Q: How can a small protein grip a site that mixes charged helices, an exposed strand and a tail with hydrophobic side chains? The target is a bacterial DUF3870 domain-containing protein, and the design is a 94-residue minibinder.

Target sequence: MEPYEKNTIYVVGDAKTAVNNPITLQFSAYFIAFVIDAENEIIIDAGASTTIMVTNQFVRSLFTGYSMKLGAEPMIEEINRRYHGSSQKAMIVAWKDAYKKYQQIKNPDSFKPID

Starting design: GKRRLRIRAAMDGDDLNIVVTVRDENGKAAVIYGFAAEDDNGQLFYSIYSIYEEDPDLLDFAQAVVDGLDLRALMDAARASADGSVTIEVPNVN

Structure prediction before any mutation:
Amino acid sequence: MEPYEKNTIYVVGDAKTAVNNPITLQFSAYFIAFVIDAENEIIIDAGASTTIMVTNQFVRSLFTGYSMKLGAEPMIEEINRRYHGSSQKAMIVAWKDAYKKYQQIKNPDSFKPID
Amino acid sequence: GKRRLRIRAAMDGDDLNIVVTVRDENGKAAVIYGFAAEDDNGQLFYSIYSIYEEDPDLLDFAQAVVDGLDLRALMDAARASADGSVTIEVPNVN
């Protein structure tokens, strides 16, 4: 396995299901881990919280090569178009989460309180 | 001591942006930033993408507040609001 270059960063996007009953906090935490070239702002690797090999191969191929400079929406369109699994919305939420985290890393002041 | 809680929730497109702020009597704060989204079946998903804290005990309190939020009720209230937002303030919480 080849090591990731030192200019890469690791960002995890999460999607948690909302539950109304704390006693039954058995939630499926869906997540996607991203390895991002922070200098060029390109995703170079991705993996989802699943043991299904073909799903992770597809997730990797879907995200690898995507430019973070394009914003979050073009990838959301690709997920809607190409990923027809039951976890589609979870993947979109996990992607949005990772994108927001990445933006904070690049521009810490961009996440000021709404008030 | 006295703690002040603010929950701000606002629609951004179809998603609900949520900011939970806790401040103590000395002016120290903890802030949690998250969002919630709904799928076609009405299932809610949420995530926390940023945390600011000056005191770990305040952050623990803020996280407990987030864990107890009724996200459905917040989203419904924000959607019903004229500006797409709702603010809840509790001036003395411990």

A: It has to bury nonpolar surface while finding partners for the polar groups it takes out of water. All structures and binding effects here come from computer models of the interface, not from measurements.

Q: What does mutating the binder's Tyr33 to Arg do?

A: Tyr33, on the third strand, only grazes the target's Phe111, Lys112 and Pro113. The mutant is predicted to bind better and becomes the best design so far, the base for the next step. Arg33 rests against Phe111, probably because its long, flexible side chain reaches the tail more easily.

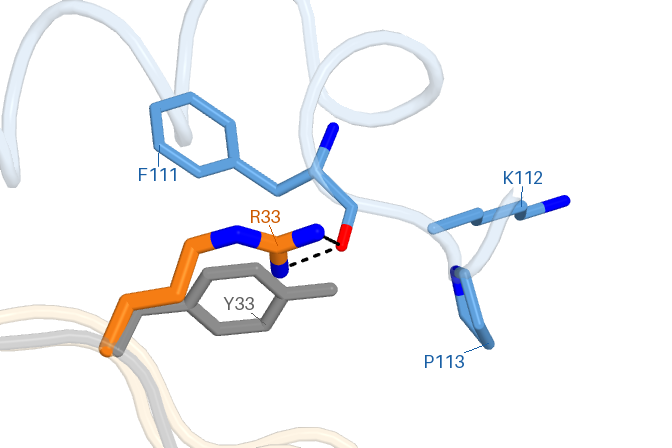
Tyr33 to Arg, with the old side chain in gray, the new one in orange, and target residues Phe111, Lys112 and Pro113 in blue. In every panel, a dashed line is a polar contact in that particular model; the text counts only contacts that most of the models share.

Q: And Phe35 to Met?

A: Phe35, on the same strand, lies against Val93, Lys96, Asp97 and Lys100 of a target helix. The mutation is predicted to impair binding and is dropped. Met35 keeps only Lys96, and the binder's Ser47 loses its hydrogen bond to the backbone of target Asp14. A thin chain seems to cover this patch less well than a ring.

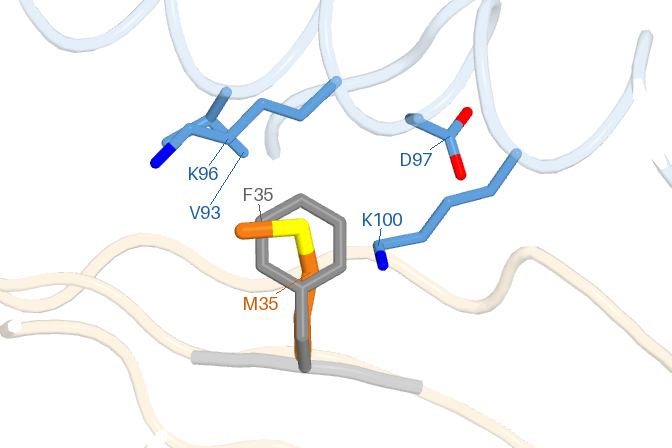
Phe35 to Met, beside target residues Val93, Lys96, Asp97 and Lys100.

Q: What about Asp39 to Asn together with Tyr52 to Arg?

A: Asp39, on the third strand, touches target Lys89, while Tyr52, on the fourth, sits against Pro113. This variant is predicted to bind far worse and is set aside. Asn39 still touches Lys89, but Arg52 leaves Pro113 and merely brushes Gln104 and Pro108, although binder Arg6 gains a hydrogen bond to the target's Asp115 backbone. Losing either the ring against proline or the negative charge near lysine could be responsible.

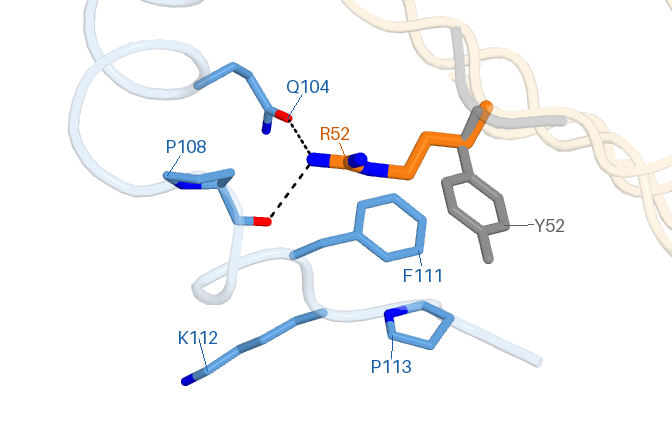
Tyr52 to Arg, with target residues including Gln104, Pro108 and Pro113.

Q: How do Val31 to Gln and Phe45 to Tyr fare as a pair?

A: Val31, on the third strand, contacts target Pro113; Phe45, on the fourth, nestles among Thr17, Lys89, Ala90 and Val93. The pair is predicted to improve binding, and both are kept. Those contacts persist, and Gln31 adds a hydrogen bond to the backbone of target Ile114. The binder's Val19 and Arg33 also settle against Ile114, and Arg33 bonds to the Lys112 backbone. A closer hold on the tail may explain the gain, but neither mutation can be credited alone.

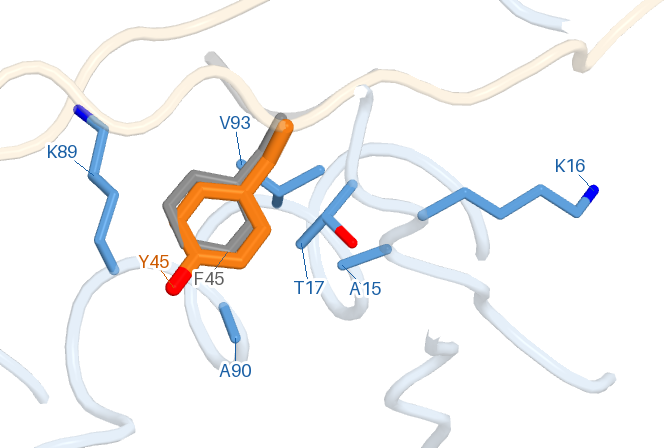
Phe45 to Tyr, among target residues including Thr17, Lys89, Ala90 and Val93.

Q: What does Phe35 to Met do in this new background?

A: The ring still covers the target's Val93, Lys96, Asp97 and Lys100. Again the mutant is predicted to bind worse, so Phe35 stays. Met35 reaches only Val93 and Lys96, and binder Ser47 trades its bond to the Asp14 backbone for one to Asp97. Reduced coverage of the helix remains the likely cause.

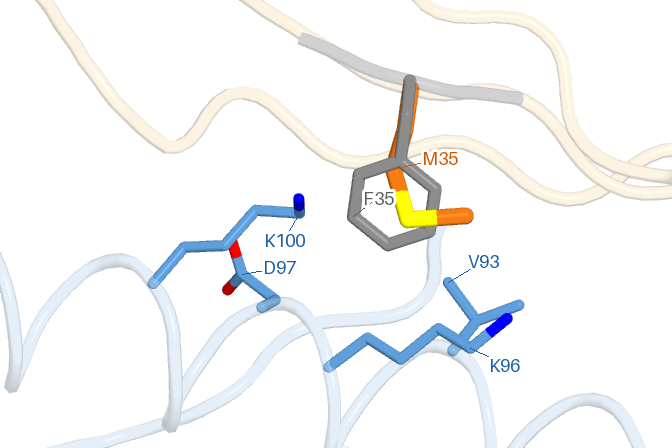
Phe35 to Met in the updated design, with target residues Val93, Lys96, Asp97 and Lys100.

Q: Suppose the step is Ser47 to Ala.

A: Ser47, on the fourth strand, hydrogen-bonds to the target's Asp14 backbone and touches Asp97. Alanine is predicted to improve binding and joins the best design so far. It keeps the Asp97 contact without the hydrogen bond. The contacts alone don't explain the gain; perhaps the hydroxyl costs more to remove from water than its bond repays.

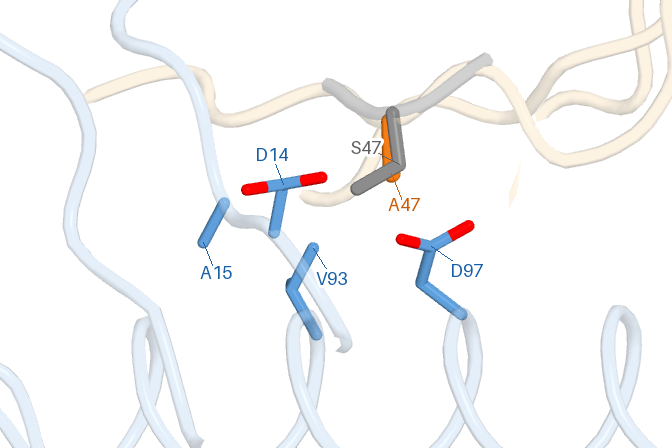
Ser47 to Ala, near target residues Asp14, Ala15, Val93 and Asp97.

Q: What follows from Phe35 to Asn with Arg72 to Ser?

A: Phe35 has its patch on the target helix, while Arg72, on the binder's second helix, just skims target Asn20. The result is predicted to bind much worse and is discarded. Asn35 hydrogen-bonds to Lys100 but loses the ring's packing, Ser72 has no lasting contact, and binder Ala37 comes against Lys89. The missing ring is the likelier cause, though this step doesn't separate the two.

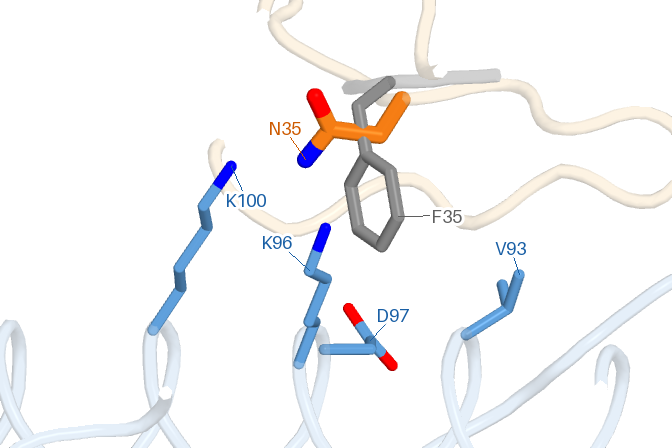
Phe35 to Asn, facing target residues Val93, Lys96, Asp97 and Lys100.

Q: And Phe35 to Ala by itself?

A: The starting contacts are again the target's Val93, Lys96, Asp97 and Lys100. This is predicted to impair binding severely, and is not kept. Ala35 hardly reaches Lys100, and binder Ser50 loses its hydrogen bond to target Gln104. The patch appears to need a broad nonpolar face across the valine and the lysines' carbon chains.

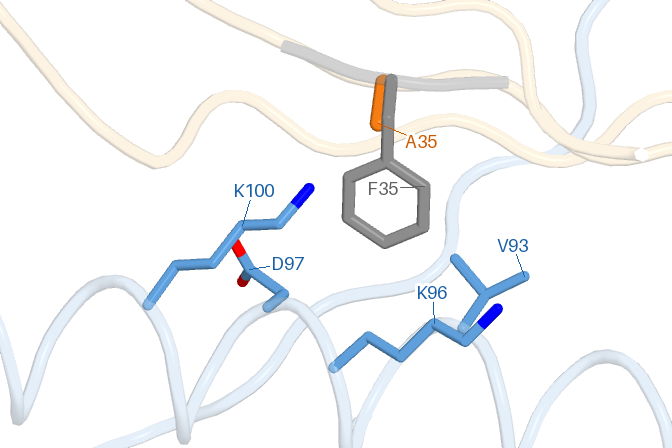
Phe35 to Ala, with target residues Val93, Lys96, Asp97 and Lys100.

Q: What happens with Tyr49 to Asp?

A: Tyr49, on the fourth strand, leans on the target's Lys100 and Phe111. With aspartate the design is predicted to bind far worse, so tyrosine stays. Asp49 still touches Lys100 and makes a backbone hydrogen bond to Gln104, but sits near the similarly charged Asp97. The bonds from binder Arg33 to Lys112 and Ser50 to Gln104 disappear. Repulsion and lost aromatic packing probably both contribute.

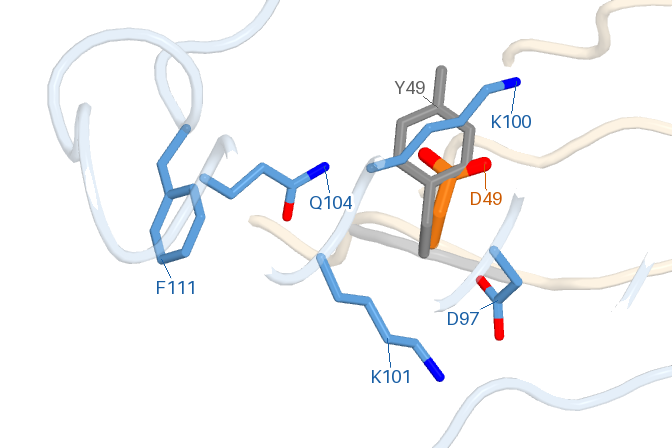
Tyr49 to Asp, with target residues including Asp97, Lys100, Gln104 and Phe111.

Q: How about Gln31 to Asp plus Ala37 to Asp?

A: Gln31 touches target Pro113 and bonds to the Ile114 backbone; Ala37, also on the third strand, lightly meets Lys89 and Val93. Together they are predicted to impair binding, and neither is kept. Asp37 forms salt bridges with Lys89 and Lys96, but Asp31 retains only Pro113. The binder's Val19 and Arg33 leave Ile114, and its Arg8 loses a bond to the Asp115 backbone. The looser tail plausibly outweighs the new salt bridges.

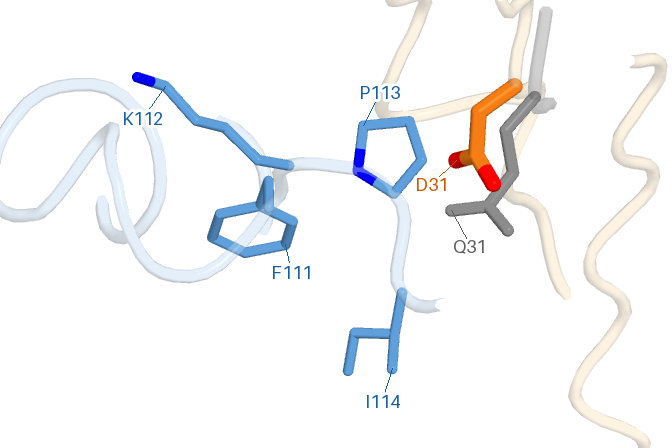
Gln31 to Asp, beside target residues Phe111, Lys112, Pro113 and Ile114.

Q: What does Tyr49 to Lys give?

A: It replaces the ring lying against target Lys100 and Phe111. The mutant is predicted to bind far worse and is dropped. The modelled arrangement is too uncertain to assign contacts to Lys49. Since both charges do badly here, the ring itself probably matters.

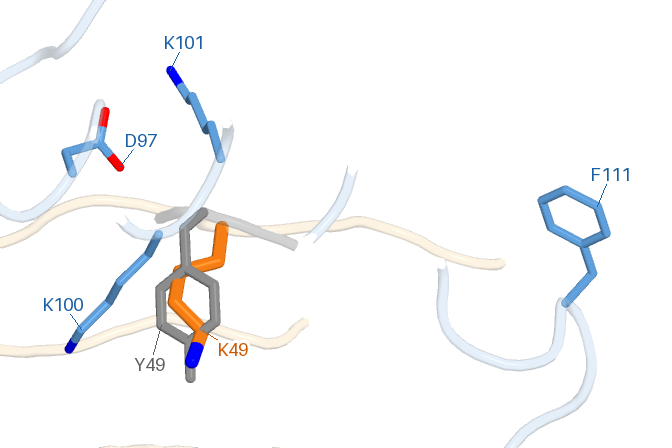
Tyr49 to Lys, with target residues Asp97, Lys100, Lys101 and Phe111.

Q: And Glu38 to Trp?

A: Glu38, on the third strand, makes only glancing contact with target Lys89. Predicted binding is about the same, so the best design so far stands. Trp38 gets no more involved, and binder Leu44 loses its backbone bond to target Ala18. This side chain likely points away from the interface.

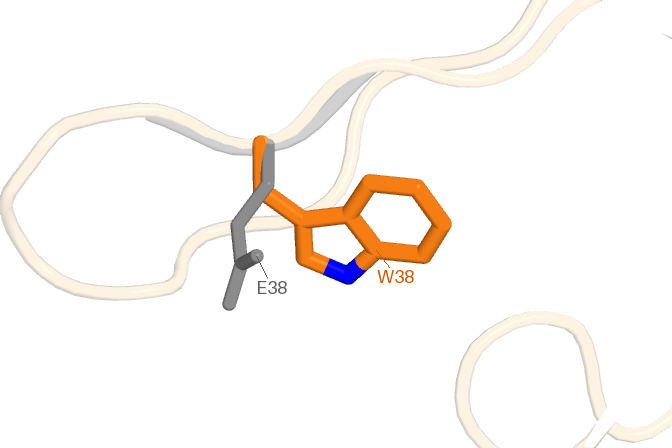
Glu38 to Trp, with no target residue close enough to be drawn.

Q: What about Arg33 to Tyr combined with Asp39 to Trp?

A: Arg33 now bonds to the backbones of target Phe111 and Lys112 and lies against Phe111 and Ile114; Asp39 touches Lys89. The combination is predicted to impair binding greatly and is rejected. Trp39 contacts Lys89 and Ile92, but Tyr33 only brushes Lys112 and Ile114. Binder Arg8 and Val19 also lose their respective bond to Asp115 and contact with Ile114. Undoing the earlier gain at position 33 probably hurts, and tryptophan may add to it.

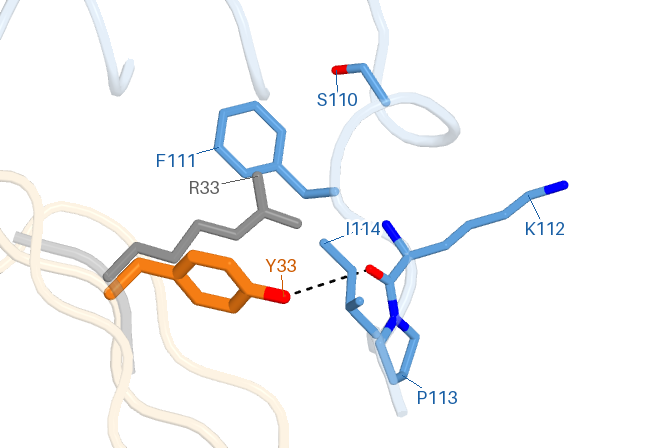
Arg33 to Tyr, alongside target residues Ser110 through Ile114.

Q: How does Arg8 to Asp with Ala47 to Arg turn out?

A: Arg8, on the first strand, touches target Asp115 and bonds to its backbone, while Ala47 sits against Asp97. This variant is predicted to bind much worse and is not carried forward. Neither new residue can be placed reliably. Asp8 might repel Asp115, and Arg47 might be too large for its space.

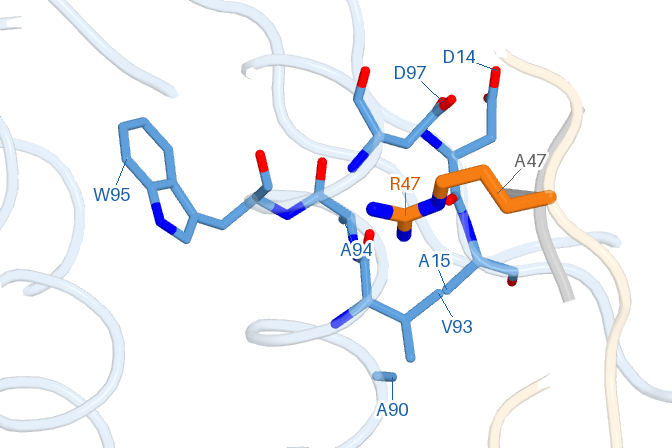
Ala47 to Arg, laid onto the earlier design's pose, with target residues including Asp14, Ala15, Val93 and Asp97.

Q: What is the effect of Glu38 to Gln?

A: The glutamate scarcely meets target Lys89. Predicted binding is essentially unchanged, and Glu38 stays. Gln38 makes the same faint contact, suggesting that charge matters little here.

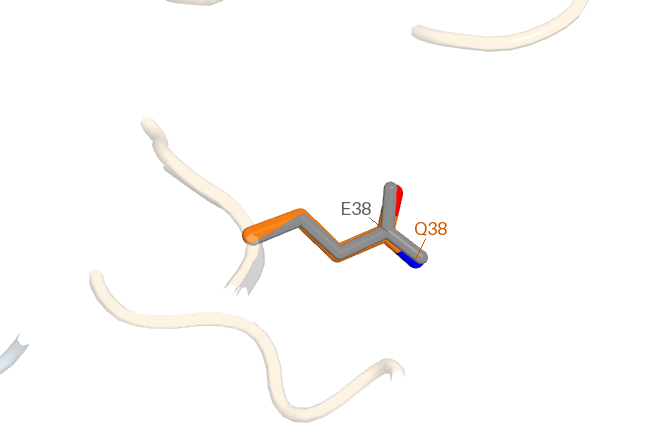
Glu38 to Gln, with no target residue near enough to show.

Q: And Leu69 to Val?

A: Leu69 lies in a binder loop, without persistent target contact. The mutant is predicted to bind about as well and is not adopted. Val69 likewise has no lasting contact, which probably explains the indifference. Elsewhere, binder Tyr45 picks up target Ala15, while Leu44 stops resting on Ala18.

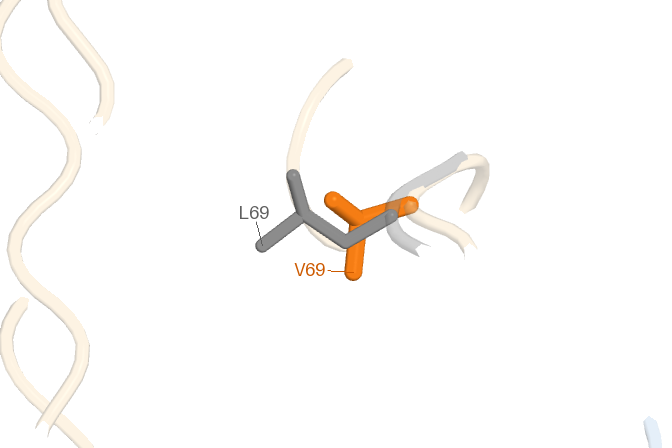
Leu69 to Val, with no target residue within drawing range.

Q: Which design is best overall?

A: The one carrying Val31 to Gln, Tyr33 to Arg, Phe45 to Tyr and Ser47 to Ala. It is predicted to bind far better than the start, with a confidently modelled interface.

Final design: GKRRLRIRAAMDGDDLNIVVTVRDENGKAAQIRGFAAEDDNGQLYYAIYSIYEEDPDLLDFAQAVVDGLDLRALMDAARASADGSVTIEVPNVN

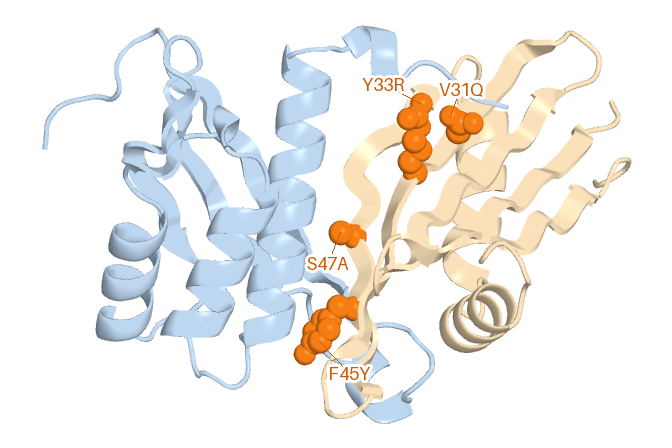
The whole final complex, with the target in pale blue, the binder in pale orange and side chains that differ from the start as orange spheres.

Q: So what does this target want from a binder?

A: The predictions favor strand pairing, with the backbones of binder Leu44 and Tyr46 bonded to target Ala18 and Lys16. Beside it, they favor aromatic rings: Phe35 across Val93, Lys96, Asp97 and Lys100, Tyr49 against Lys100 and Phe111, and Tyr45 on Lys89, Ala90 and Val93. Position 47 does best with a small, nonpolar alanine.

For the target's tail, they favor long polar side chains that donate hydrogen bonds to its backbone, as Gln31, Arg33 and Arg8 do, with Val19 on Ile114 and Tyr52 on Pro113. Modelled salt bridges from binder Asp15 to Lys96 and Arg23 to Asp115 are present but untested.

They disfavor replacing the ring at 35, putting a charge at 49, and giving up tail contacts for new ones near target Lys89. The mutations tried at binder positions 38 and 69 make little predicted difference.